# Designing a three-helix minibinder against an Ignavibacteria YlbF family regulator

## The two chains and the site

The target was a YlbF family regulator from Ignavibacteria, possibly one domain of a longer protein. The binder was a 63-residue minibinder of three helices.

Target sequence: MLDTNTKQHINNFVEVLKNFEEYNDFVIASEANENDPELKSLRKELGRLRKHFNENQNNGNMTQEEIQRLRSLQNHINSHHIVHNLVSSQNELIMILQECNESISREIGLDFAQNTAPSSCCG

Starting binder sequence: MTKREKLKSYARGFSSSPNFEEAVKELVDALASEGKGLKRLIRIFRFQILTYEEYEKELSKYN

Modelled complex:
């Protein structure tokens, strides 16, 4: 279905992306997040609370104490320096991908406007 | 040419395909073959199409 030229552009995109520091930082931070013993323990407890939350979501049977405990655990995880590094590297990579997505969106829609209208459309 | 300009150039190249939805699937498959950080990378690429509630739900899976 996809032609060879399109597949080549996709493969080239992936290869260039892999050379970004932001990509490599994300991979390293993701690995650290998954393997850290403290985060593993916190994540295990979060999993138990999330399962309880999901089971009660349809019934509306969540106590204020359960909600506060869930939020407290999420805050504990999110304040961890390894999680901060993951979020930071993720945000940087998201910014790069959003630039690409804007370019893609403009190629389909607004790029038509730029190719036909932008220099004349200042009116 | 900078890495950002190359990245955008290649994105423009595959986004001009009449089969853009198929091109996105091929991109996801190529990223999936890279291994490490796979689930998070796929989420990053699709981030802009998720609603705020879907984003929070997906983020909590990886915390």
């Amino acid at each position: 279905m996809l032609d060879t030229n399109t597949k080549q552009h996709i493969n080239n995109f992936v290869e260039v992306l892999k050379n970004f520091e932001e990509y490599n930082d994300f991979v390293i931070a993701s690995e650290a997040n998954e393997n850290d013993p403290e985060l593993k323990s916190l994540r295990k407890e979060l999993g138990r609370l999330r399962k309880h939350f999901n089971e009660n979501q349809n019934n509306g049977n969540m106590t204020q104490e359960e909600i506060q405990r869930l939020r407290s655990l999420q805050n504990h995880i999110n304040s961890h320096h390894i999680v901060h590094n993951l979020v930071s590297s993720q945000n940087e990579l998201i910014m790069i991908l959003q630039e690409c997505n804007e370019s893609i969106s403009r190629e389909i829609g607004l790029d038509f406007a730029q190719n036909t209208a932008p220099s004349s459309c200042c009116g | 040419m900078t890495k950002r300009e190359k990245l955008k150039s290649y994105a423009r190249g595959f986004s001009s395909s009449p089969n853009f939805e198929e091109a996105v699937k091929e991109l996801v498959d190529a990223l999936a073959s890279e291994g490490k950080g796979l689930k998070r990378l796929i989420r990053i690429f699709r981030f802009q199409i998720l609603t705020y509630e879907e984003y929070e739900k997906e983020l909590s899976k990886y915390n």

No binding was measured; every structure and effect described here was computed by a structure prediction model.

The site was largely helical. In the starting model, the binder's first helix lay against an apolar patch of target residues Phe13, Val16, Leu17, Phe20, Cys100 and Ile104, with the acidic Glu99 and Glu107 nearby. Its second helix met the target's Met1, Leu2, Ile10 and Val14, and its third met Phe26, Gln90, Leu93, Ile94 and Leu97.

Each step was compared with the current lead. Its replacements were carried forward only if the prediction improved; otherwise the next step began from the same lead.

## The first helix beside target residues Phe13 and Glu99

The first step combined L7M, in helix 1, with L59K, in helix 3, and was predicted to bind about as well as the current lead. Leu7 had been buried against the target's Phe13, Val16, Leu17, Phe20 and Cys100. Met7 lost Val16 but reached Ile96, plausibly because one flexible apolar side chain can stand in for another. Leu59 had only grazed the target's Gln90, and Lys59 made no lasting contact.

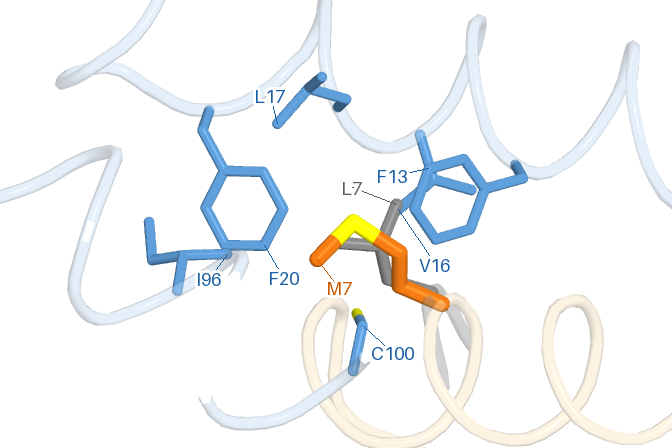
L7M in close-up, with the old side chain gray, the new one orange and target residues Phe13, Val16, Leu17, Phe20, Ile96 and Cys100 blue. Dashes in these pictures mark polar contacts in a single prediction; the discussion ignores those that don't recur across predictions.

The next step paired R4F with K6H, both in helix 1, and was a poorer predicted binder. Arg4 had covered the target's Phe20 and formed a salt bridge with Glu99, while Lys6 had lain against Val16. The model found no dependable placement for the variant, so its new contacts cannot be read. Losing the positive charge opposite Glu99 may have contributed, but the two replacements were not separated.

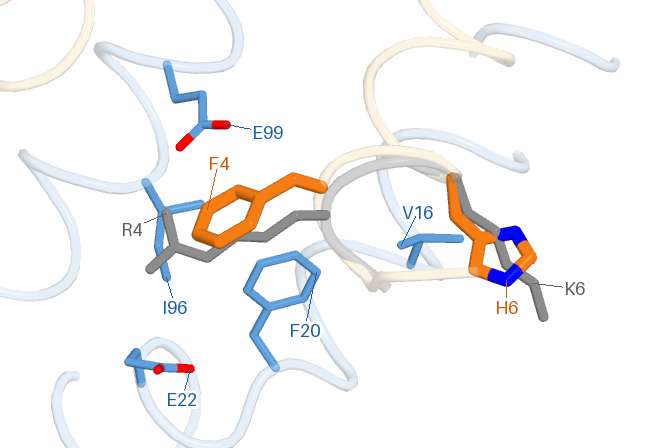
R4F and K6H beside target residues Val16, Phe20, Glu22, Ile96 and Glu99.

K8I was then tried with L59K, and the modelled interface neither improved nor deteriorated. Lys8 had formed a salt bridge with the target's Glu99; Ile8 rested on Glu99 and Cys100 instead. The new apolar contact may have offset the lost charge pair. Elsewhere, binder Arg12 gained a hydrogen bond to the target's Ser103.

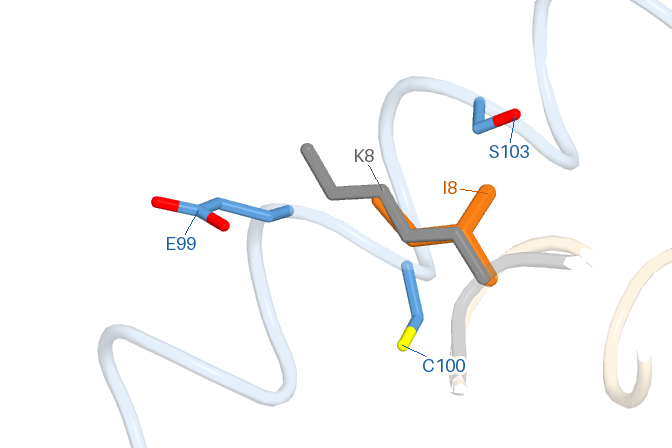
K8I beside target residues Glu99, Cys100 and Ser103.

## The third helix near target Phe26, and position 4

L27F, in helix 2, was joined with I44W, in helix 3, and the pair was computed to be unfavorable. Phe27 kept the contacts of Leu27 with the target's Ile10 and Phe13. Trp44 held on to Ile94 but gave up Phe26 and Gln90 for Leu97 and Gln98. The bulk of tryptophan may have suited this position poorly, although the pair leaves the cause open.

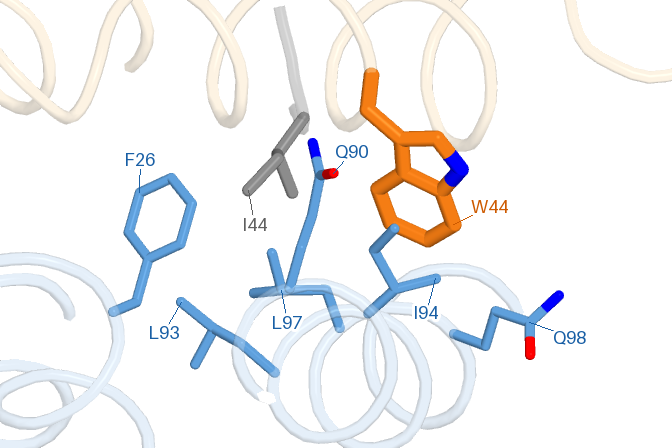
I44W beside target residues Phe26, Gln90, Leu93, Ile94, Leu97 and Gln98.

S16N, in helix 1, and R40F, at the start of helix 3, together left the prediction essentially unchanged. Residue 16 made only slight contact before and after, moving from the target's Glu107 to Ile108. At position 40, arginine had covered the target's Phe26, whereas phenylalanine lay against Gln90. One contact replaced another, which is consistent with the even result.

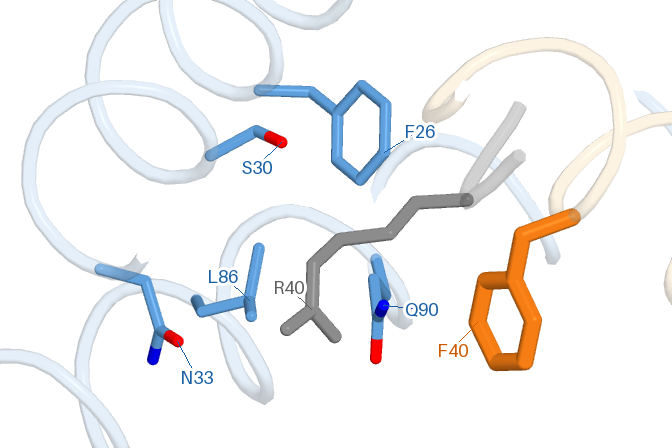
R40F beside target residues Phe26, Ser30, Asn33, Leu86 and Gln90.

R4K and K61A gave a predicted binder level with the current lead. Lys4 retained both roles of Arg4, covering the target's Phe20 and pairing with Glu99, as its shared positive charge would allow. Residue 61 touched nothing in either form. The binder's pose shifted somewhat, and its Leu38 came to rest on the target's Phe26.

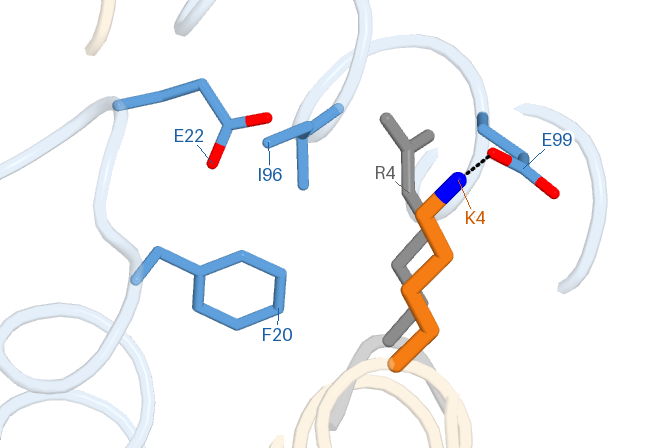
R4K beside target residues Phe20, Glu22, Ile96 and Glu99.

## The apolar center and its flanks

L7N and F14L, in helix 1, were combined with E26D, in helix 2, and the result was predicted to bind far worse. Leu7 had sat in the apolar patch, Phe14 had covered the target's His9, Ile10, Phe13 and Ile104, and Glu26 had touched Leu2 and Ile10. The variant had no reliable modelled placement. A polar asparagine in the patch may have been costly, but the individual effects cannot be divided.

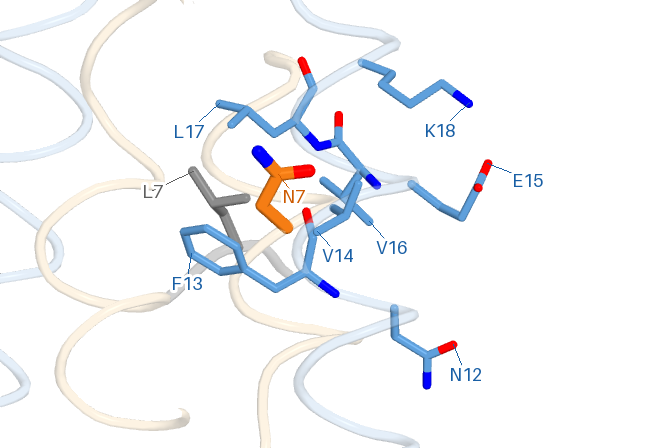
L7N laid onto the earlier design's pose, beside target residues Asn12, Phe13, Val14, Glu15, Val16, Leu17 and Lys18.

The following step joined N19Y, in the first loop, with L41Y and I44F, in helix 3; its predicted binding was about the same. Tyr19 rested on the target's Met1, where Asn19 had only brushed Met1 and Leu2. Tyr41 exchanged Tyr23 and Leu93 for Phe26, while Phe44 kept Ile94 but lost Phe26 and Gln90. The pose moved, so these gains and losses may partly reflect a rearranged helix.

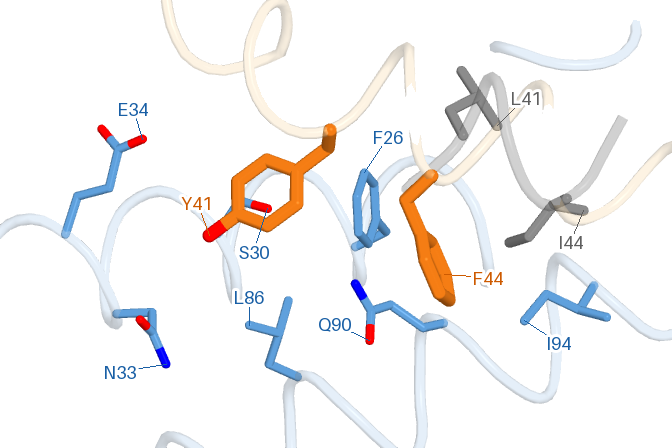
L41Y and I44F, with the old binder laid onto the new pose, beside target residues Phe26, Ser30, Asn33, Glu34, Leu86, Gln90 and Ile94.

S15A, R40F and N63Q, spread over helix 1, helix 3 and the C-terminal tail, produced no clear change in the prediction. Ala15 still met the target's Ile104. Phe40 covered Phe26, as Arg40 had, and added Leu93, a reasonable match of apolar surfaces. Gln63 lost a faint contact with the target's Arg43. In the shifted pose, binder Phe47 gained Asn101 and binder Ile44 lost Ile94.

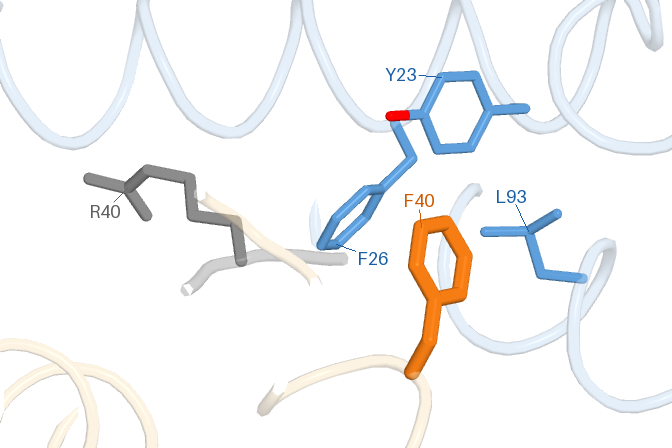
R40F, with the old binder laid onto the new pose, beside target residues Tyr23, Phe26 and Leu93.

R4F returned, now with L27I in helix 2, and the modelled interface deteriorated. Arg4 had bridged to the target's Glu99, and Leu27 had rested on Ile10 and Phe13. No trustworthy placement emerged for either new side chain. The missing positive charge at position 4 is again a plausible factor, not an isolated one.

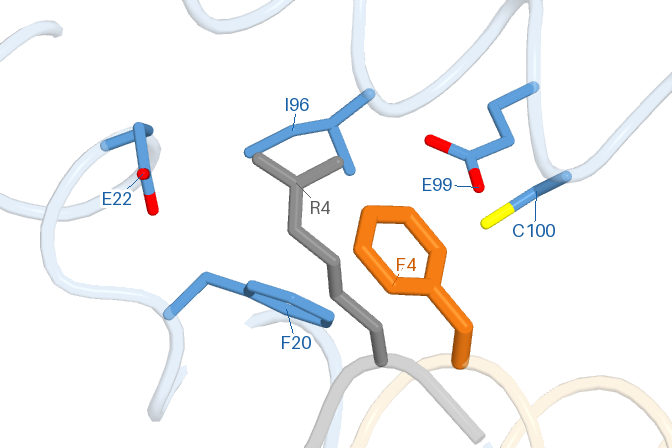
R4F beside target residues Phe20, Glu22, Ile96, Glu99 and Cys100.

L7H and G13F, both in helix 1, made a far poorer predicted binder. The first replaced the leucine buried among the target's Phe13, Val16, Leu17, Phe20 and Cys100; the second put a large ring where Gly13 had just touched His9. The variant's contacts could not be assigned with any assurance. Histidine's polarity may have suited the apolar patch badly, though G13F could also have contributed.

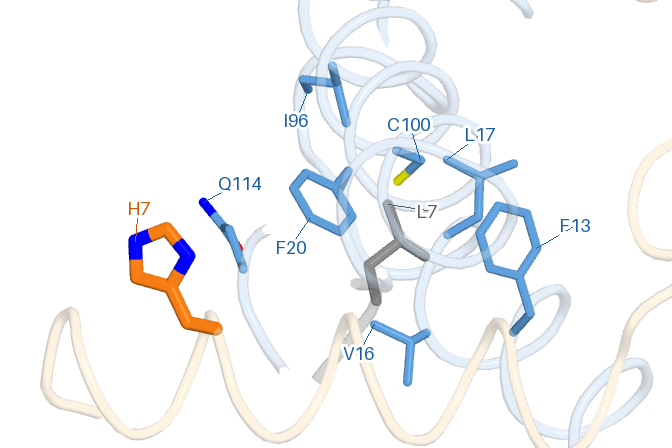
L7H laid onto the earlier design's pose, beside target residues Phe13, Val16, Leu17, Phe20, Ile96, Cys100 and Gln114.

## The rim: target residues Leu2, Asn19 and Asn101

F20Y and E26N, both in helix 2, were predicted to leave binding about where it was. Tyr20 kept the contacts of binder Phe20 with the target's Ile104 and Ile108, as its similar aromatic ring might permit. Asn26 kept Leu2 but lost Ile10. The pose shifted slightly.

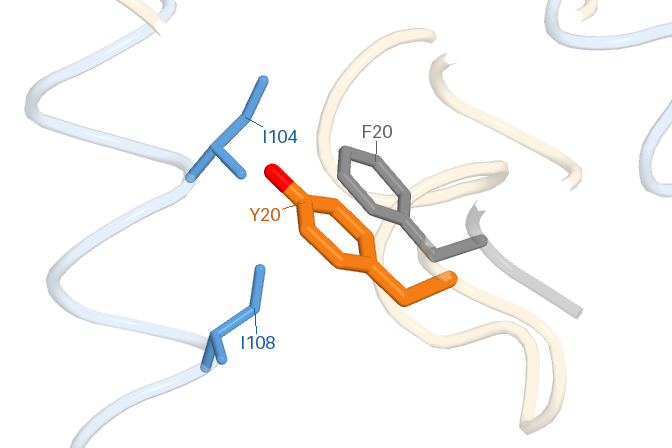
F20Y beside target residues Ile104 and Ile108.

K3A, in helix 1, and R40A, in helix 3, were together computed to be unfavorable. Lys3 had hydrogen-bonded to the backbone of the target's Asn19 and covered Asn19 and Phe20; Ala3 kept only Phe20. Ala40 lost the contact with Phe26 altogether. Two shortened side chains probably left less to hold the target, despite new contacts from binder Arg4, Phe20 and Arg46 to the target's Ile96, Phe112 and Thr116.

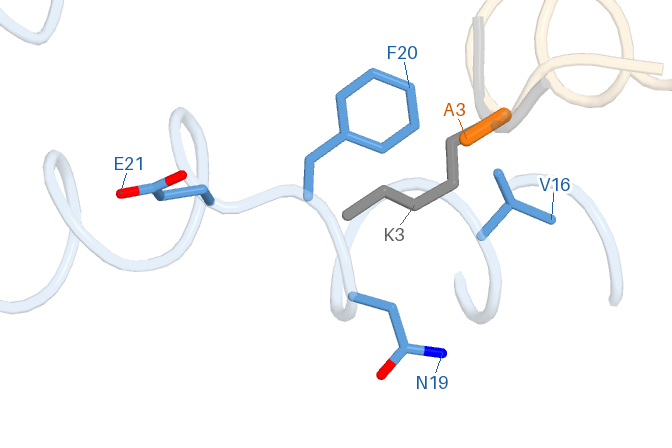
K3A beside target residues Val16, Asn19, Phe20 and Glu21.

S33P, in the second loop, was combined with I49F, in helix 3, and the pair was a better predicted binder, so both were carried forward. Residue 33 touched nothing before or after. Ile49 had also been idle, whereas Phe49 lay against the target's Asn101 and Ile104; this added apolar contact may have helped. Binder Lys8 and Arg12 gained Ser103, and Leu31 gained Leu17, while Tyr10 lost His9 and Phe20 lost Ile104 and Ile108.

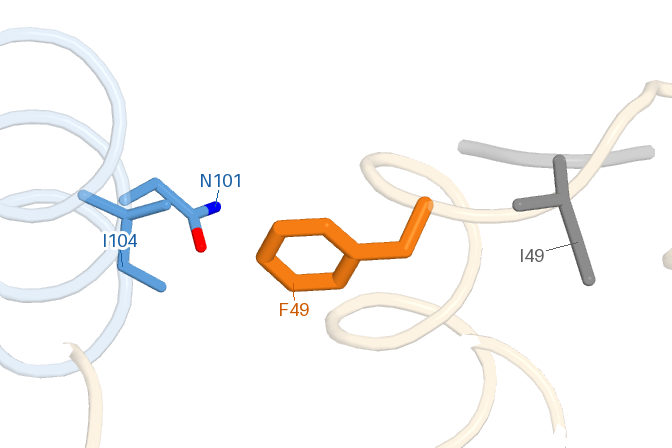
I49F, with the old binder laid onto the new pose, beside target residues Asn101 and Ile104.

K3L and E26R were added to this new lead, and the prediction became far worse. Lys3 had bonded to the backbone of the target's Asn19, and Glu26 had met Leu2, Lys7 and Ile10. The model could not place the variant securely. Arginine may have been repelled by the positively charged Lys7, but K3L was changed at the same time.

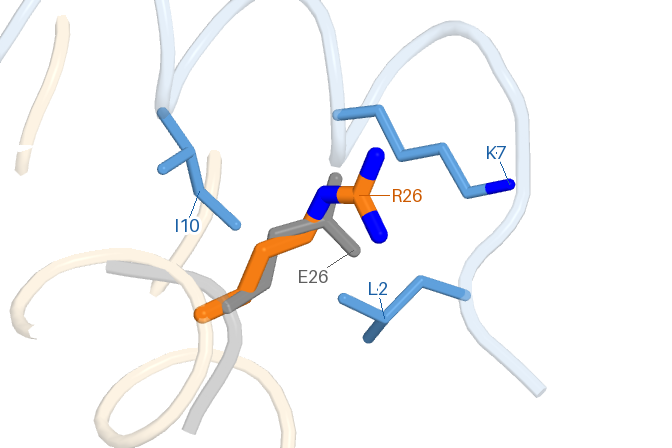
E26R beside target residues Leu2, Lys7 and Ile10.

## The second helix and the target's Ile94 to Asn101 stretch

L27V, in helix 2, and Q48I, in helix 3, were predicted to bind better, and both joined the lead. Val27 preserved the contacts with the target's Ile10 and Phe13. Gln48 had only skimmed Asn101, while Ile48 covered Ile94, Leu97, Gln98 and Asn101, an apolar gain that plausibly helped. Binder Phe45 also reached Phe13, although Glu22 lost its hydrogen bond to the backbone of Met1.

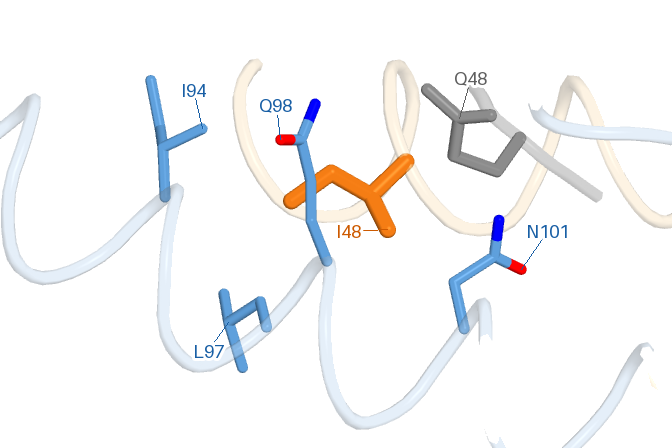
Q48I beside target residues Ile94, Leu97, Gln98 and Asn101.

A30K, at the end of helix 2, was tried with G35K and K36G in the following loop, and the modelled interface improved; all three were carried forward. Ala30 had met only the target's Val14, whereas Lys30 covered Ile10 and Val14 and hydrogen-bonded to Asn11. Lys35, previously an idle glycine, lay on Glu31, and its backbone bonded to Asn35. Gly36 barely approached Ser30 and Glu34. The longer, polar reach of Lys30 may have helped, but the three effects were not separated.

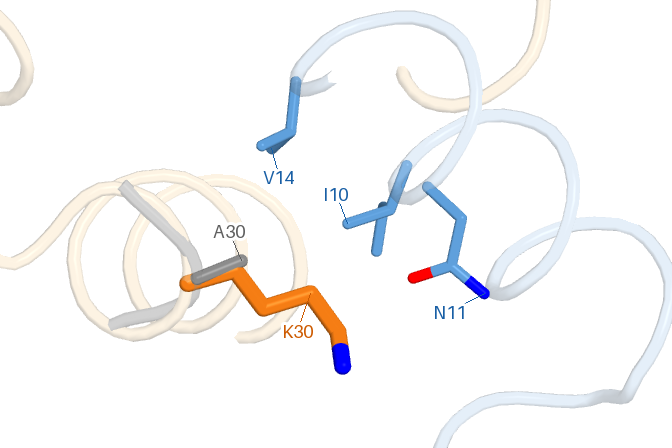
A30K beside target residues Ile10, Asn11 and Val14.

K8I, S15L and A32K, the first two in helix 1 and the third in the second loop, gave a poorer predicted binder than the current lead. Ile8 lost the target's Glu99 but kept Cys100 and Ser103. Leu15 still met Ile104, and residue 32 touched nothing in either form. Elsewhere, Arg4 lost its salt bridge with Glu22, Arg12 lost its packing on Ser103 and Phe49 lost Ile104. K8I had been neutral in other company, so the contacts do not single out a cause.

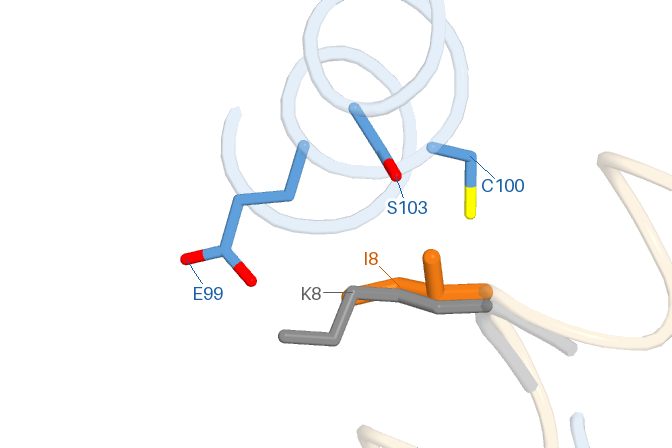
K8I beside target residues Glu99, Cys100 and Ser103.

## The final complex

The best design overall was therefore the lead carrying L27V, A30K, S33P, G35K, K36G, Q48I and I49F. It was predicted to bind far better than the starting design.

Final binder sequence: MTKREKLKSYARGFSSSPNFEEAVKEVVDKLAPEKGGLKRLIRIFRFIFLTYEEYEKELSKYN

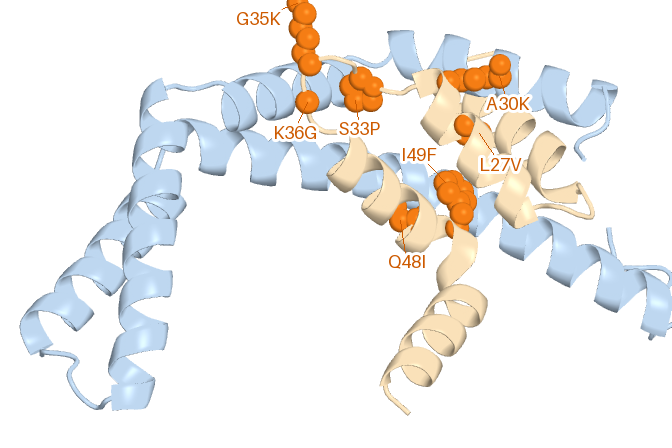
The whole final complex, with the target pale blue, the binder pale orange and the side chains that differ from the start as orange spheres.

## What this target wants from a binder

The predictions favored a large, flexible apolar side chain at position 7, against the target's Phe13, Leu17, Phe20 and Cys100. Leucine and methionine served; asparagine and histidine appeared only in much poorer combinations. Beside it, position 4 favored a positive charge facing Glu99. Lysine matched arginine, while both pairs containing phenylalanine did worse. Lysine at position 3 seems worth keeping for its bond to the backbone of Asn19, although neither of its replacements was tested alone.

On the third helix, apolar side chains at positions 48 and 49 were favored against Ile94, Leu97, Asn101 and Ile104. Position 44 accepted isoleucine or phenylalanine, with tryptophan doubtful. Position 40 accepted arginine or phenylalanine over Phe26 and Gln90, with alanine doubtful.

On the second helix, valine at position 27 and lysine at position 30 belonged to improved designs, each with partners that may share the credit. Arginine at position 26, near Lys7, is best avoided on present evidence. Above all, the predictions advise against polar side chains in the apolar center and against giving up the positive charge opposite Glu99 at position 4.